Interviewer: The target is a PepSY domain-containing protein from Alphaproteobacteria, possibly just one domain of it: MVTAEPSRGPVFIAGDQPVTEDQLRQKLQSDGWSNVQIVRDGRYLEAIGSKSGQTTKVSVDAQTGRLRSADDDDED

The starting binder is a nanobody of 120 residues, numbered sequentially along the chain: EVQLVESGGGLVKPGGSLRLSCAASGFTIRRNTMAWFRQAPGKEREFVSAIFRGGSTISADSVKGRFTISRDNAKNSLYLQMNSLRAEDTAVYYCAAVRESGREQTHGYWGQGTLVTVSS

Here is the predicted structure of the unmutated complex.
């Protein structure tokens, strides 16, 4: 079945345009992340780091700067 | 009930290799970002390596080229292949499911750890 594209996730990096690793790193650092590591995984930039003493990850659409939608977690 | 059980730790000489395993139950590792952490005595727990849903991996600079994270979805298990071991790799190694930022009620899960000792 051809599924409709899911609702876009919230804006994380403004501009609705392609996002570089450097832009994502700077955004995360300004949000209080430390020890940030980033890799591209398909259309997403996957980041892992430490925030508030907890190891945390975030997935950002590399083409738009929006967070990965929760509905996308069901796709395999 | 969620469980993560690490195994495969032990004593190894510098330059040696060791493969850690982590068996997960109560959730599917394929749908999660899975990671290894380690904690040496008297030090804070530090990130070692992670594997994301799409299969891409990240490793800490201190282990890049030496450690390889992998998973086996059929066995619901996570692995860490450790090569060219050094004394500074001595630590308790923990398997984890990493919490997601920006989602309500994000949860991290941790195993109990397995000890790796690298000594002459």
């Amino acid at each position: 079945m051809v599924t409709a594209e899911p609702s876009r996730g919230p804006v994380f990096i403004a501009g609705d345009q392609p996002v570089t690793e450097d832009q994502l790193r700077q955004k995360l650092q300004s949000d209080g992340w430390s020890n940030v590591q980033i890799v591209r995984d398909g259309r997403y930039l996957e980041a892992i780091g430490s925030k508030s003493g907890q190891t945390t990850k975030v997935s950002v659409d590399a083409q738009t700067g929006r967070l990965r939608s929760a509905d996308d977690d069901d796709e395999d | 009930e969620v469980q993560l059980v690490e195994s495969g730790g032990g004593l190894v000489k510098p330059g040696g290799s060791l493969r850690l395993s982590c068996a997960a139950s109560g959730f599917t590792i394929r749908r999660n970002t899975m990671a290894w952490f380690r904690q040496a005595p008297g030090k804070e727990r530090e990130f070692v390596s992670a594997i994301f849903r799409g299969g891409s991996t990240i490793s800490a600079d201190s282990v890049k080229g030496r450690f390889t994270i992998s998973r086996d979805n059929a066995k619901n298990s996570l692995y860490l292949q450790m090569n060219s071991l050094r004394a500074e790799d001595t630590a308790v190694y923990y398997c984890a499911a990493v919490r997601e930022s920006g989602r309500e009620q994000t949860h991290g899960y941790w195993g109990q750890g397995t000890l790796v000792t690298v000594s002459s």

Where do they meet?

Designer: The nanobody's three binding loops, CDR1 to CDR3, and part of its framework lie against the target's strands and nearby loops. There the target offers hydrophobic Val39 and Ile48 among charged residues such as Asp41, Lys57, Arg68 and Asp73. All the structures and binding effects we discuss are computed predictions, and none is a laboratory measurement.

Interviewer: What does Glu100Ser do in CDR3, where the glutamate forms a salt bridge with the target's Lys57?

Designer: Predicted affinity rises, and this design becomes the parent sequence, the one we mutate and compare against. Serine still touches Lys57, while the binder's Phe52 trades that lysine for the target's Ala47 and Ile48. A small side chain may suit this spot well enough to outweigh the lost charge pair.

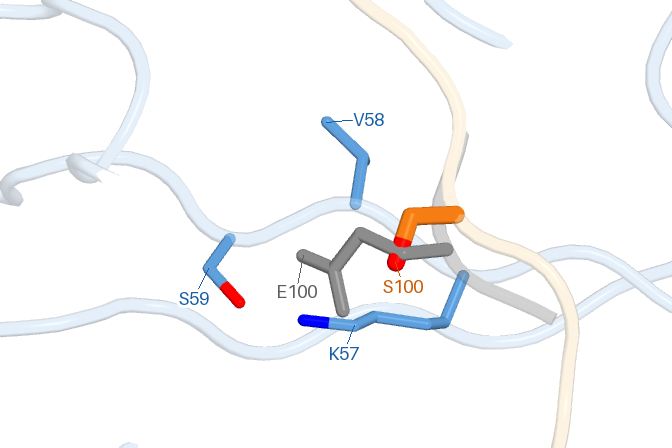
Glu100Ser, with the old side chain gray, the new one orange, and target residues Lys57, Val58 and Ser59 blue. Here and below, any dashes link polar atoms that lie close in one sampled model; a bond that most other predictions lack is treated as absent in the text.

Interviewer: How about Gly54Asn/Glu104Ile?

Designer: In CDR2, the backbone of Gly54 hydrogen-bonds to the target's Asp41, and in CDR3, Glu104 rests against the target's Ala70. The pair ranks far lower and is dropped. No reliable arrangement of the complex emerges, so there are no new contacts to interpret, and neither mutation can be blamed alone.

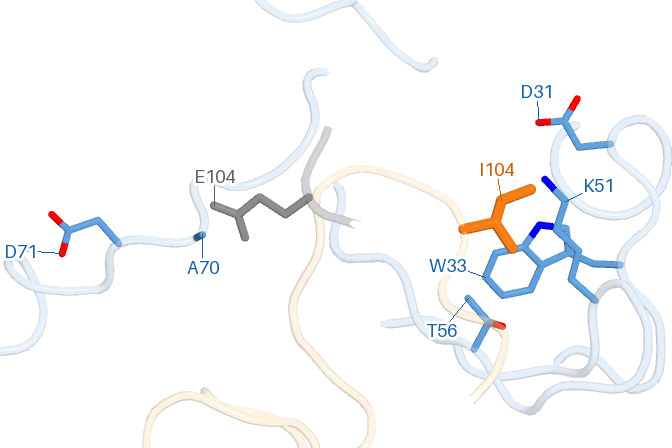
Glu104Ile, laid onto the parent sequence's pose, near target residues Trp33, Lys51 and Ala70.

Interviewer: Arg103 in CDR3 lies against Gly9 and Pro10 in a target loop. What happens with Arg103Tyr?

Designer: Predicted affinity is about the same, so the parent sequence stays. Tyrosine touches Pro10 but not Gly9, and the binder's Glu104 leaves the target's Ala70. The arginine's charge seems dispensable here.

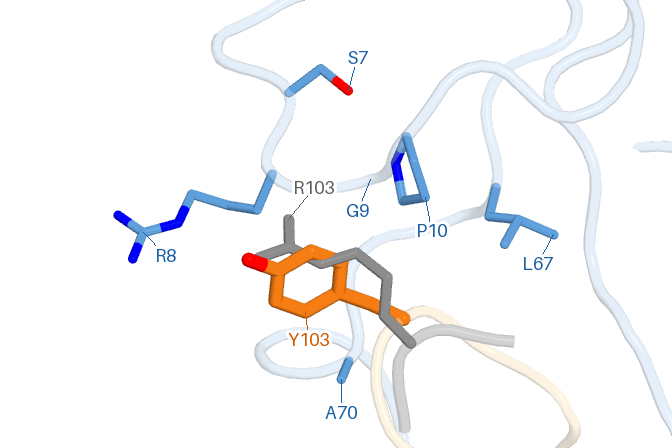
Arg103Tyr with target residues including Gly9, Pro10, Leu67 and Ala70.

Interviewer: And Ser101Gly/Arg103Tyr?

Designer: Arg103 starts with those same contacts, while Ser101, also in CDR3, touches the target's Trp33 and pairs backbone to backbone with its Lys57. This is a better predicted binder, and both mutations are carried forward. Glycine keeps the backbone bond but loses Trp33, and tyrosine now reaches the target's Gly9, Pro10 and Leu67. Since tyrosine alone changes little, the glycine appears to matter, either by itself or by letting the loop bend to seat the ring.

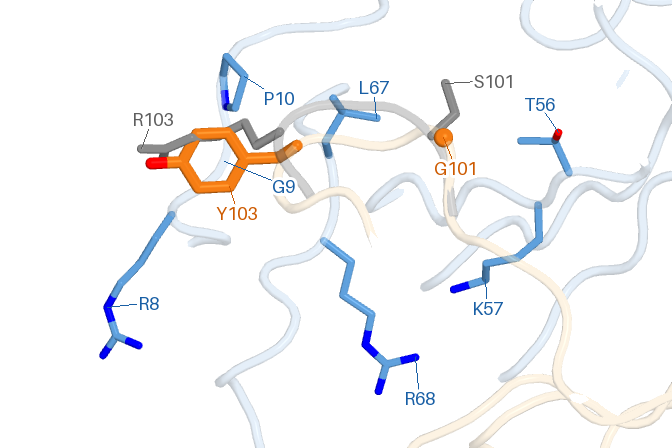
Ser101Gly/Arg103Tyr with target residues including Gly9, Pro10, Lys57 and Leu67.

Interviewer: What about Gly54Arg, at the CDR2 glycine whose backbone bonds to the target's Asp41?

Designer: It brings a large predicted loss. Arginine makes a salt bridge with Asp41, but the glycine's backbone bond disappears, and the binder's Ser56 loses hydrogen bonds to the target's Arg40 and Asp41. Glycine probably allows a close backbone fit that a new charge pair cannot replace.

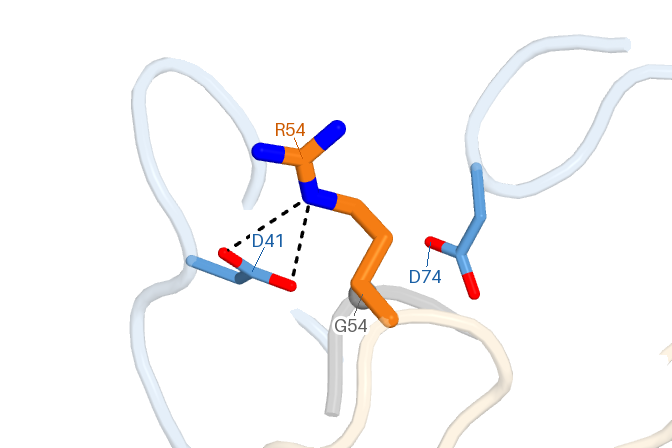
Gly54Arg beside target residues Asp41 and Asp74.

Interviewer: How does Phe52Tyr/Gly102Asn fare?

Designer: Phe52 in CDR2 sits against the target's Val39, Glu46 and Ile48, while Gly102 in CDR3 only grazes its Lys57, Val58 and Leu67. Predicted affinity falls steeply, and the nanobody cannot be placed with confidence. A buried hydroxyl or a less flexible loop could be responsible, but this design cannot separate them.

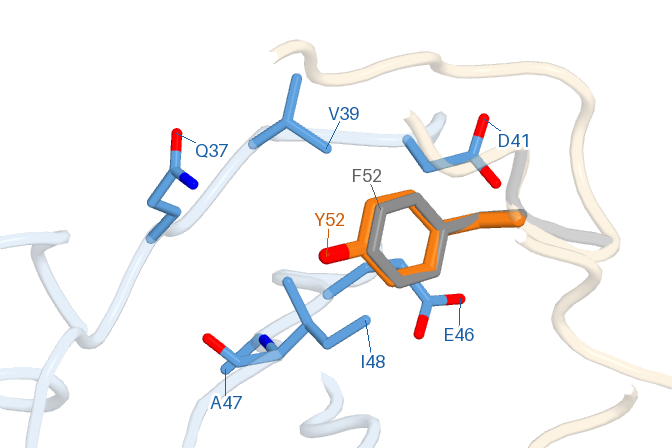
Phe52Tyr, laid onto the parent sequence's pose, near target residues Val39, Glu46 and Ile48.

Interviewer: Ser100 in CDR3 now just brushes the target's Thr56 and Lys57. What does Ser100Leu give?

Designer: A much poorer predicted binder. Leucine contacts the target's Lys57 and Arg68, and the binder's Tyr103 picks up the target's Phe12 and Asp31, so the added contacts do not explain the result. With serine ranking above both glutamate and leucine, I infer that the loop prefers little bulk here.

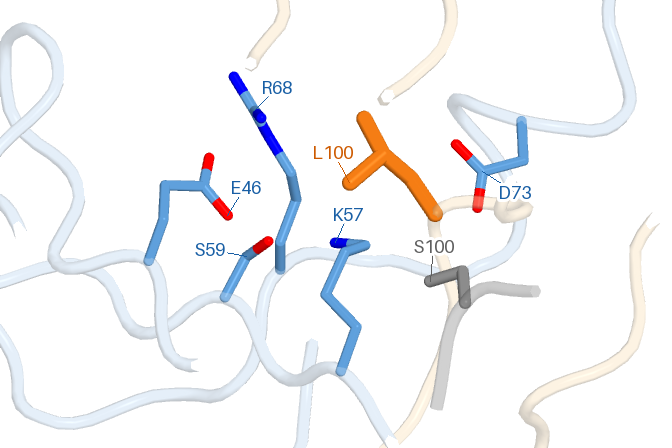
Ser100Leu, with the old binder laid onto the new pose, near target residues Glu46, Lys57 and Arg68.

Interviewer: Thr33 in CDR1 also touches the target's Lys57. What about Thr33Gln?

Designer: That design is predicted to bind far more weakly. Glutamine reaches the target's Ile48 as well as Lys57, and the nanobody shifts, with its Tyr103 again meeting the target's Phe12 and Asp31. The longer side chain may push the binder out of a fit that compact threonine allows.

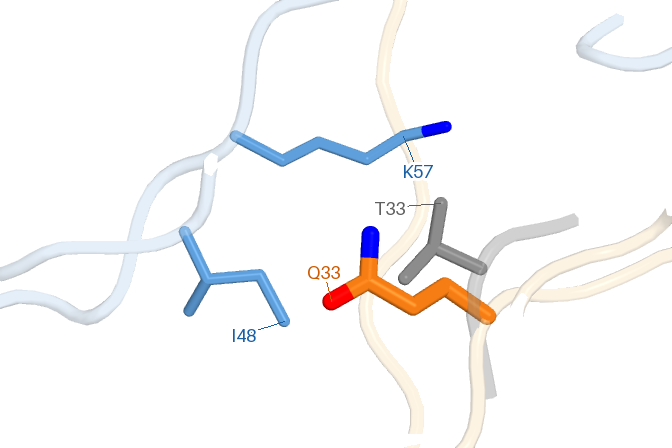
Thr33Gln beside target residues Ile48 and Lys57.

Interviewer: Arg53 in CDR2 forms a salt bridge with the target's Asp73 but also lies against its positively charged Arg68. How does Arg53Phe compare?

Designer: It ranks lower. The ring touches both residues and removes the like-charge pairing, but the salt bridge goes, as does the backbone bond from the binder's Ser56 to the target's Asp41. Near this acidic stretch of the target, a positive charge seems worth some repulsion.

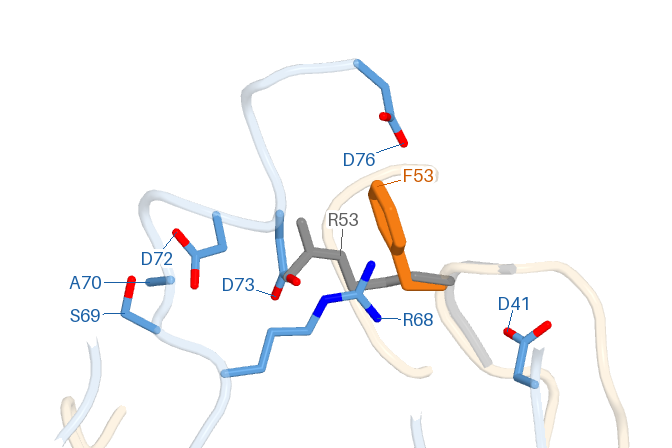
Arg53Phe with target residues including Asp41, Arg68 and Asp73.

Interviewer: What happens with Ser56Asn?

Designer: This CDR2 serine nestles against the target's Val39, hydrogen-bonds to the backbone of its Arg40, and bonds to its Asp41 through both side chain and backbone. The predicted loss is large, and no dependable pose remains. Asparagine can also form hydrogen bonds, but it is probably too big to reproduce this close network.

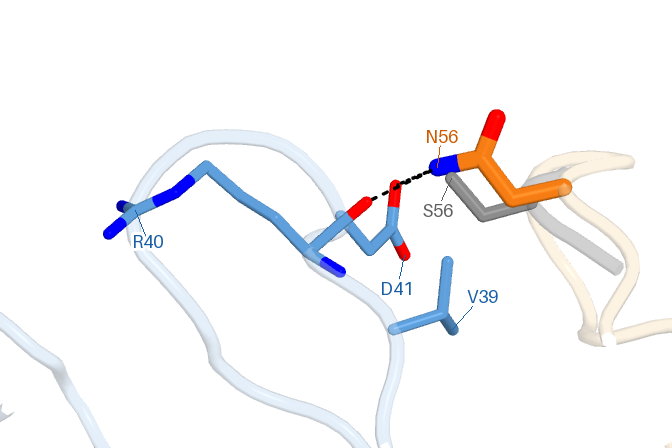
Ser56Asn beside target residues Val39, Arg40 and Asp41.

Interviewer: And Arg99Leu in CDR3?

Designer: Arg99 touches the target's Gln54, hydrogen-bonds to its Thr56 and pairs with the backbone of its Lys57. With leucine, predicted affinity falls sharply. The new residue holds no lasting contact, and the pose moves. Although the binder's Glu104 gains a salt bridge to the target's Lys51, CDR2 loses its bridge to Asp73 and a backbone bond to Asp41. Arginine may help hold this parent sequence in position.

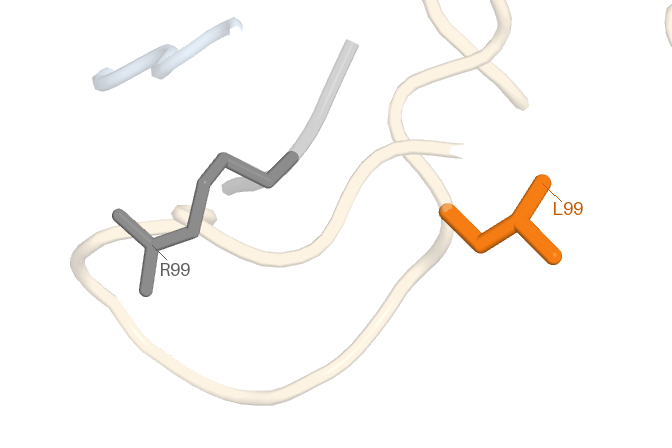
Arg99Leu, with the old binder laid onto the new pose and no target residue close enough to draw.

Interviewer: What does Arg31His/Ser56Leu do?

Designer: Arg31 in CDR1 makes a salt bridge with the target's Asp74, and Ser56 holds the network around the target's Asp41. The design ranks far lower, with its placement too uncertain to read. Crowding at position 56 would agree with the asparagine result, though losing the CDR1 charge may contribute.

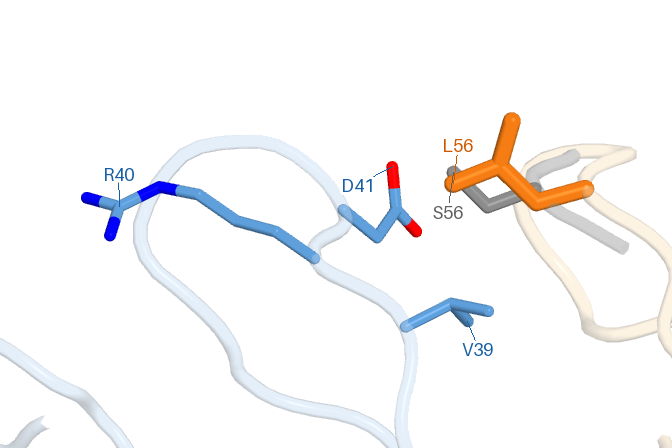
Ser56Leu beside target residues Val39, Arg40 and Asp41.

Interviewer: His107 in CDR3 has no consistent contact with the target. What about His107Phe?

Designer: It is predicted to bind more tightly and becomes the parent sequence. Phenylalanine settles against the target's Ile48 and Thr55, while the binder's Phe52 leaves Ile48. The pose changes too, bringing Tyr103 to the target's Arg68, and Glu104 to its Trp33 and into a salt bridge with its Lys51. A nonpolar ring plausibly covers this patch of strand better than histidine, although the rearrangement may supply part of the benefit.

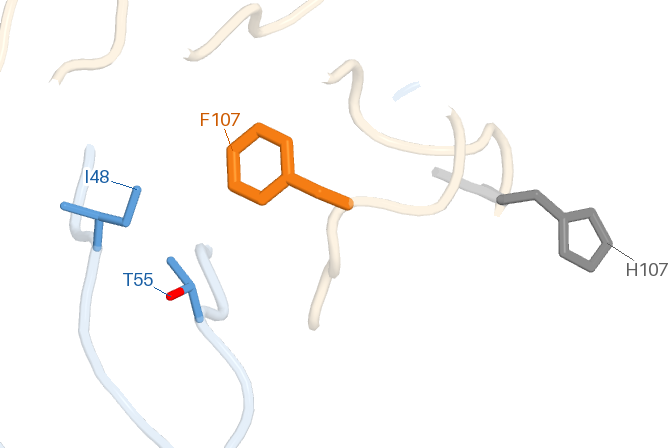
His107Phe, with the old binder laid onto the new pose, beside target residues Ile48 and Thr55.

Interviewer: In this pose, the binder's Arg53 is still near the target's Arg68 but has no salt bridge. How does Arg53Lys fare?

Designer: It ranks about level, so arginine stays. Lysine forms a salt bridge with the target's Asp73 while remaining close to Arg68. Considering the phenylalanine result too, positive charge appears to matter more than which side chain carries it.

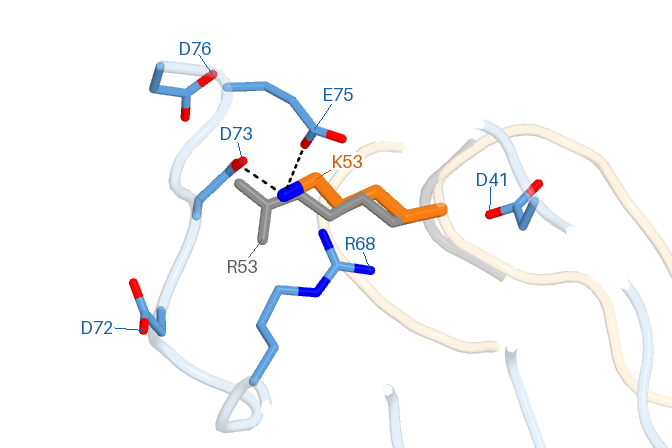
Arg53Lys with target residues including Arg68, Asp72, Asp73 and Asp76.

Interviewer: Glu104 in CDR3 now touches the target's Trp33 and Val58 and bridges to its Lys51. What does Glu104Gln change?

Designer: Predicted affinity hardly moves, and the mutation is not kept. Glutamine preserves the Trp33 and Val58 contacts and hydrogen-bonds to Lys51, though the binder's Gln105 loses a bond to the target's Lys57. A neutral polar residue of similar shape seems able to stand in for the charged one.

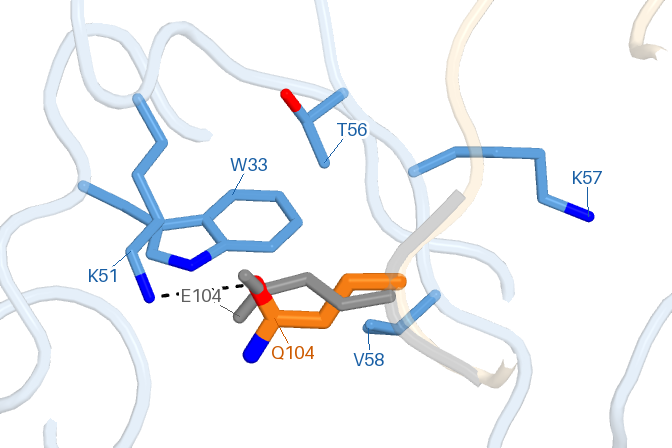
Glu104Gln with target residues including Trp33, Lys51 and Val58.

Interviewer: And Gln105Phe, next door?

Designer: Gln105 pairs backbone to backbone with the target's Lys57, makes further hydrogen bonds to that lysine and to the backbone of its Arg68, and touches its Ala70. There is no clear predicted gain or loss, so glutamine remains. Phenylalanine keeps the backbone pairing and lies against the target's Lys57, Ser69 and Ala70. Its broad surface may make up for the missing side-chain bonds.

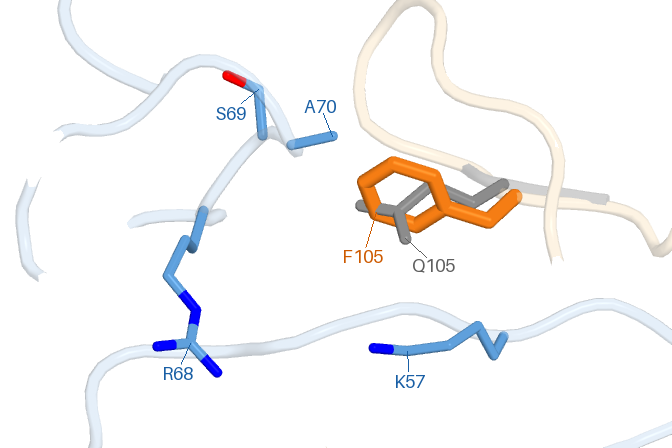
Gln105Phe beside target residues Lys57, Arg68, Ser69 and Ala70.

Interviewer: Phe52 in CDR2 currently contacts the target's Val39, Glu46 and Lys57. What happens with Phe52Ser?

Designer: The design is a poorer predicted binder. Serine hydrogen-bonds to the target's Asp41, and the binder's Thr33 and Arg53 gain bonds to the target's Glu46. However, positions 52 and 56 both lose Val39, and framework Phe47 comes off the target's Ile48 and Thr55. The new polar contacts apparently do not repay the lost hydrophobic cover.

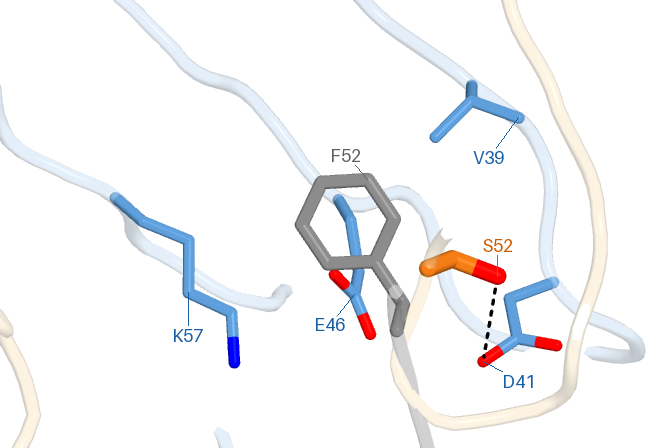
Phe52Ser beside target residues Val39, Asp41, Glu46 and Lys57.

Interviewer: What about Thr106Tyr, where the CDR3 threonine rests on the target's Thr56?

Designer: It is predicted to bind about as tightly, and the parent sequence is unchanged. Tyrosine keeps Thr56 and adds the target's Gln54, while the binder's Glu104 loses the target's Val58. These small changes may cancel.

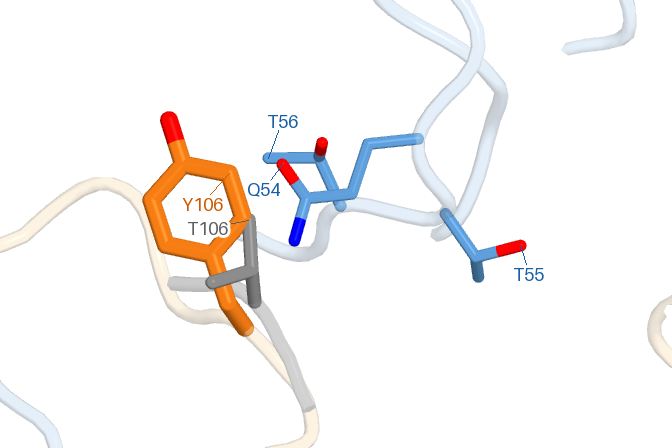
Thr106Tyr beside target residues Gln54, Thr55 and Thr56.

Interviewer: How does Thr33Glu/Phe107Thr compare?

Designer: Thr33 in CDR1 touches the target's Lys57, and Phe107 in CDR3 covers its Ile48 and Thr55. Predicted affinity falls a long way, leaving no trustworthy pose. The design both lengthens residue 33, as glutamine does, and removes the ring at 107. Either could hurt, and their shares cannot be separated.

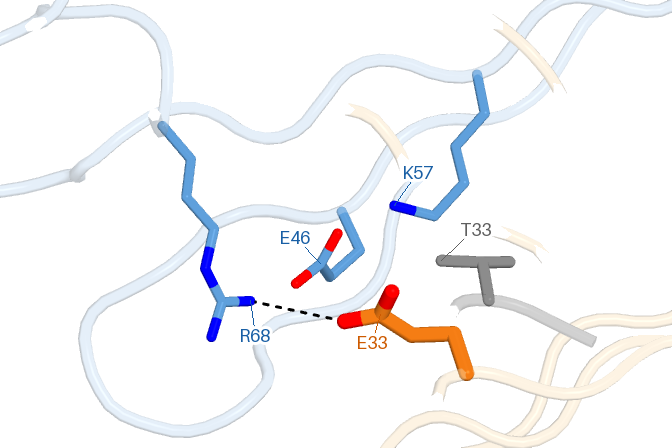
Thr33Glu beside target residues Glu46, Lys57 and Arg68.

Interviewer: Which design comes out best overall?

Designer: The one carrying Glu100Ser/Ser101Gly/Arg103Tyr/His107Phe. It ranks far higher than the starting nanobody, and its interface is confidently predicted. Its sequence is: EVQLVESGGGLVKPGGSLRLSCAASGFTIRRNTMAWFRQAPGKEREFVSAIFRGGSTISADSVKGRFTISRDNAKNSLYLQMNSLRAEDTAVYYCAAVRSGGYEQTFGYWGQGTLVTVSS

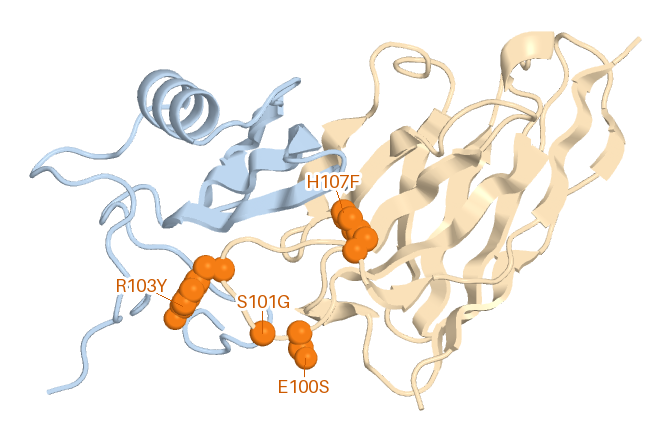
The whole final complex, with the target pale blue, the binder pale orange, and side chains that differ from the start as orange spheres.

Interviewer: What does this target want from a binder, then?

Designer: The predictions favor hydrophobic cover over the target's Val39, Ile48 and Thr55, supplied by the binder's Phe52, Ile58 and Phe107 together with framework Phe37 and Phe47. Beside that patch, they favor small Gly54 and Ser56 in CDR2, hydrogen-bonded around the target's Asp41. They also prefer compact Thr33 against the target's Lys57, and arginine or lysine at binder position 53.

In CDR3, they favor serine at 100 and the combination of Gly101 with Tyr103, whose ring lies on the target's loops. Arg99 looks worth keeping, although that comparison comes from the earlier pose. Binder positions 104 to 106 appear more tolerant, each accepting a substitute that preserves its main contacts.

The predictions argue against enlarging binder residues 33, 54, 56 or 100, and against trading the ring at 52 for a small polar group. An extra salt bridge or contact is no assurance of a predicted gain, especially when it disturbs the hydrogen bonds around the target's Asp41.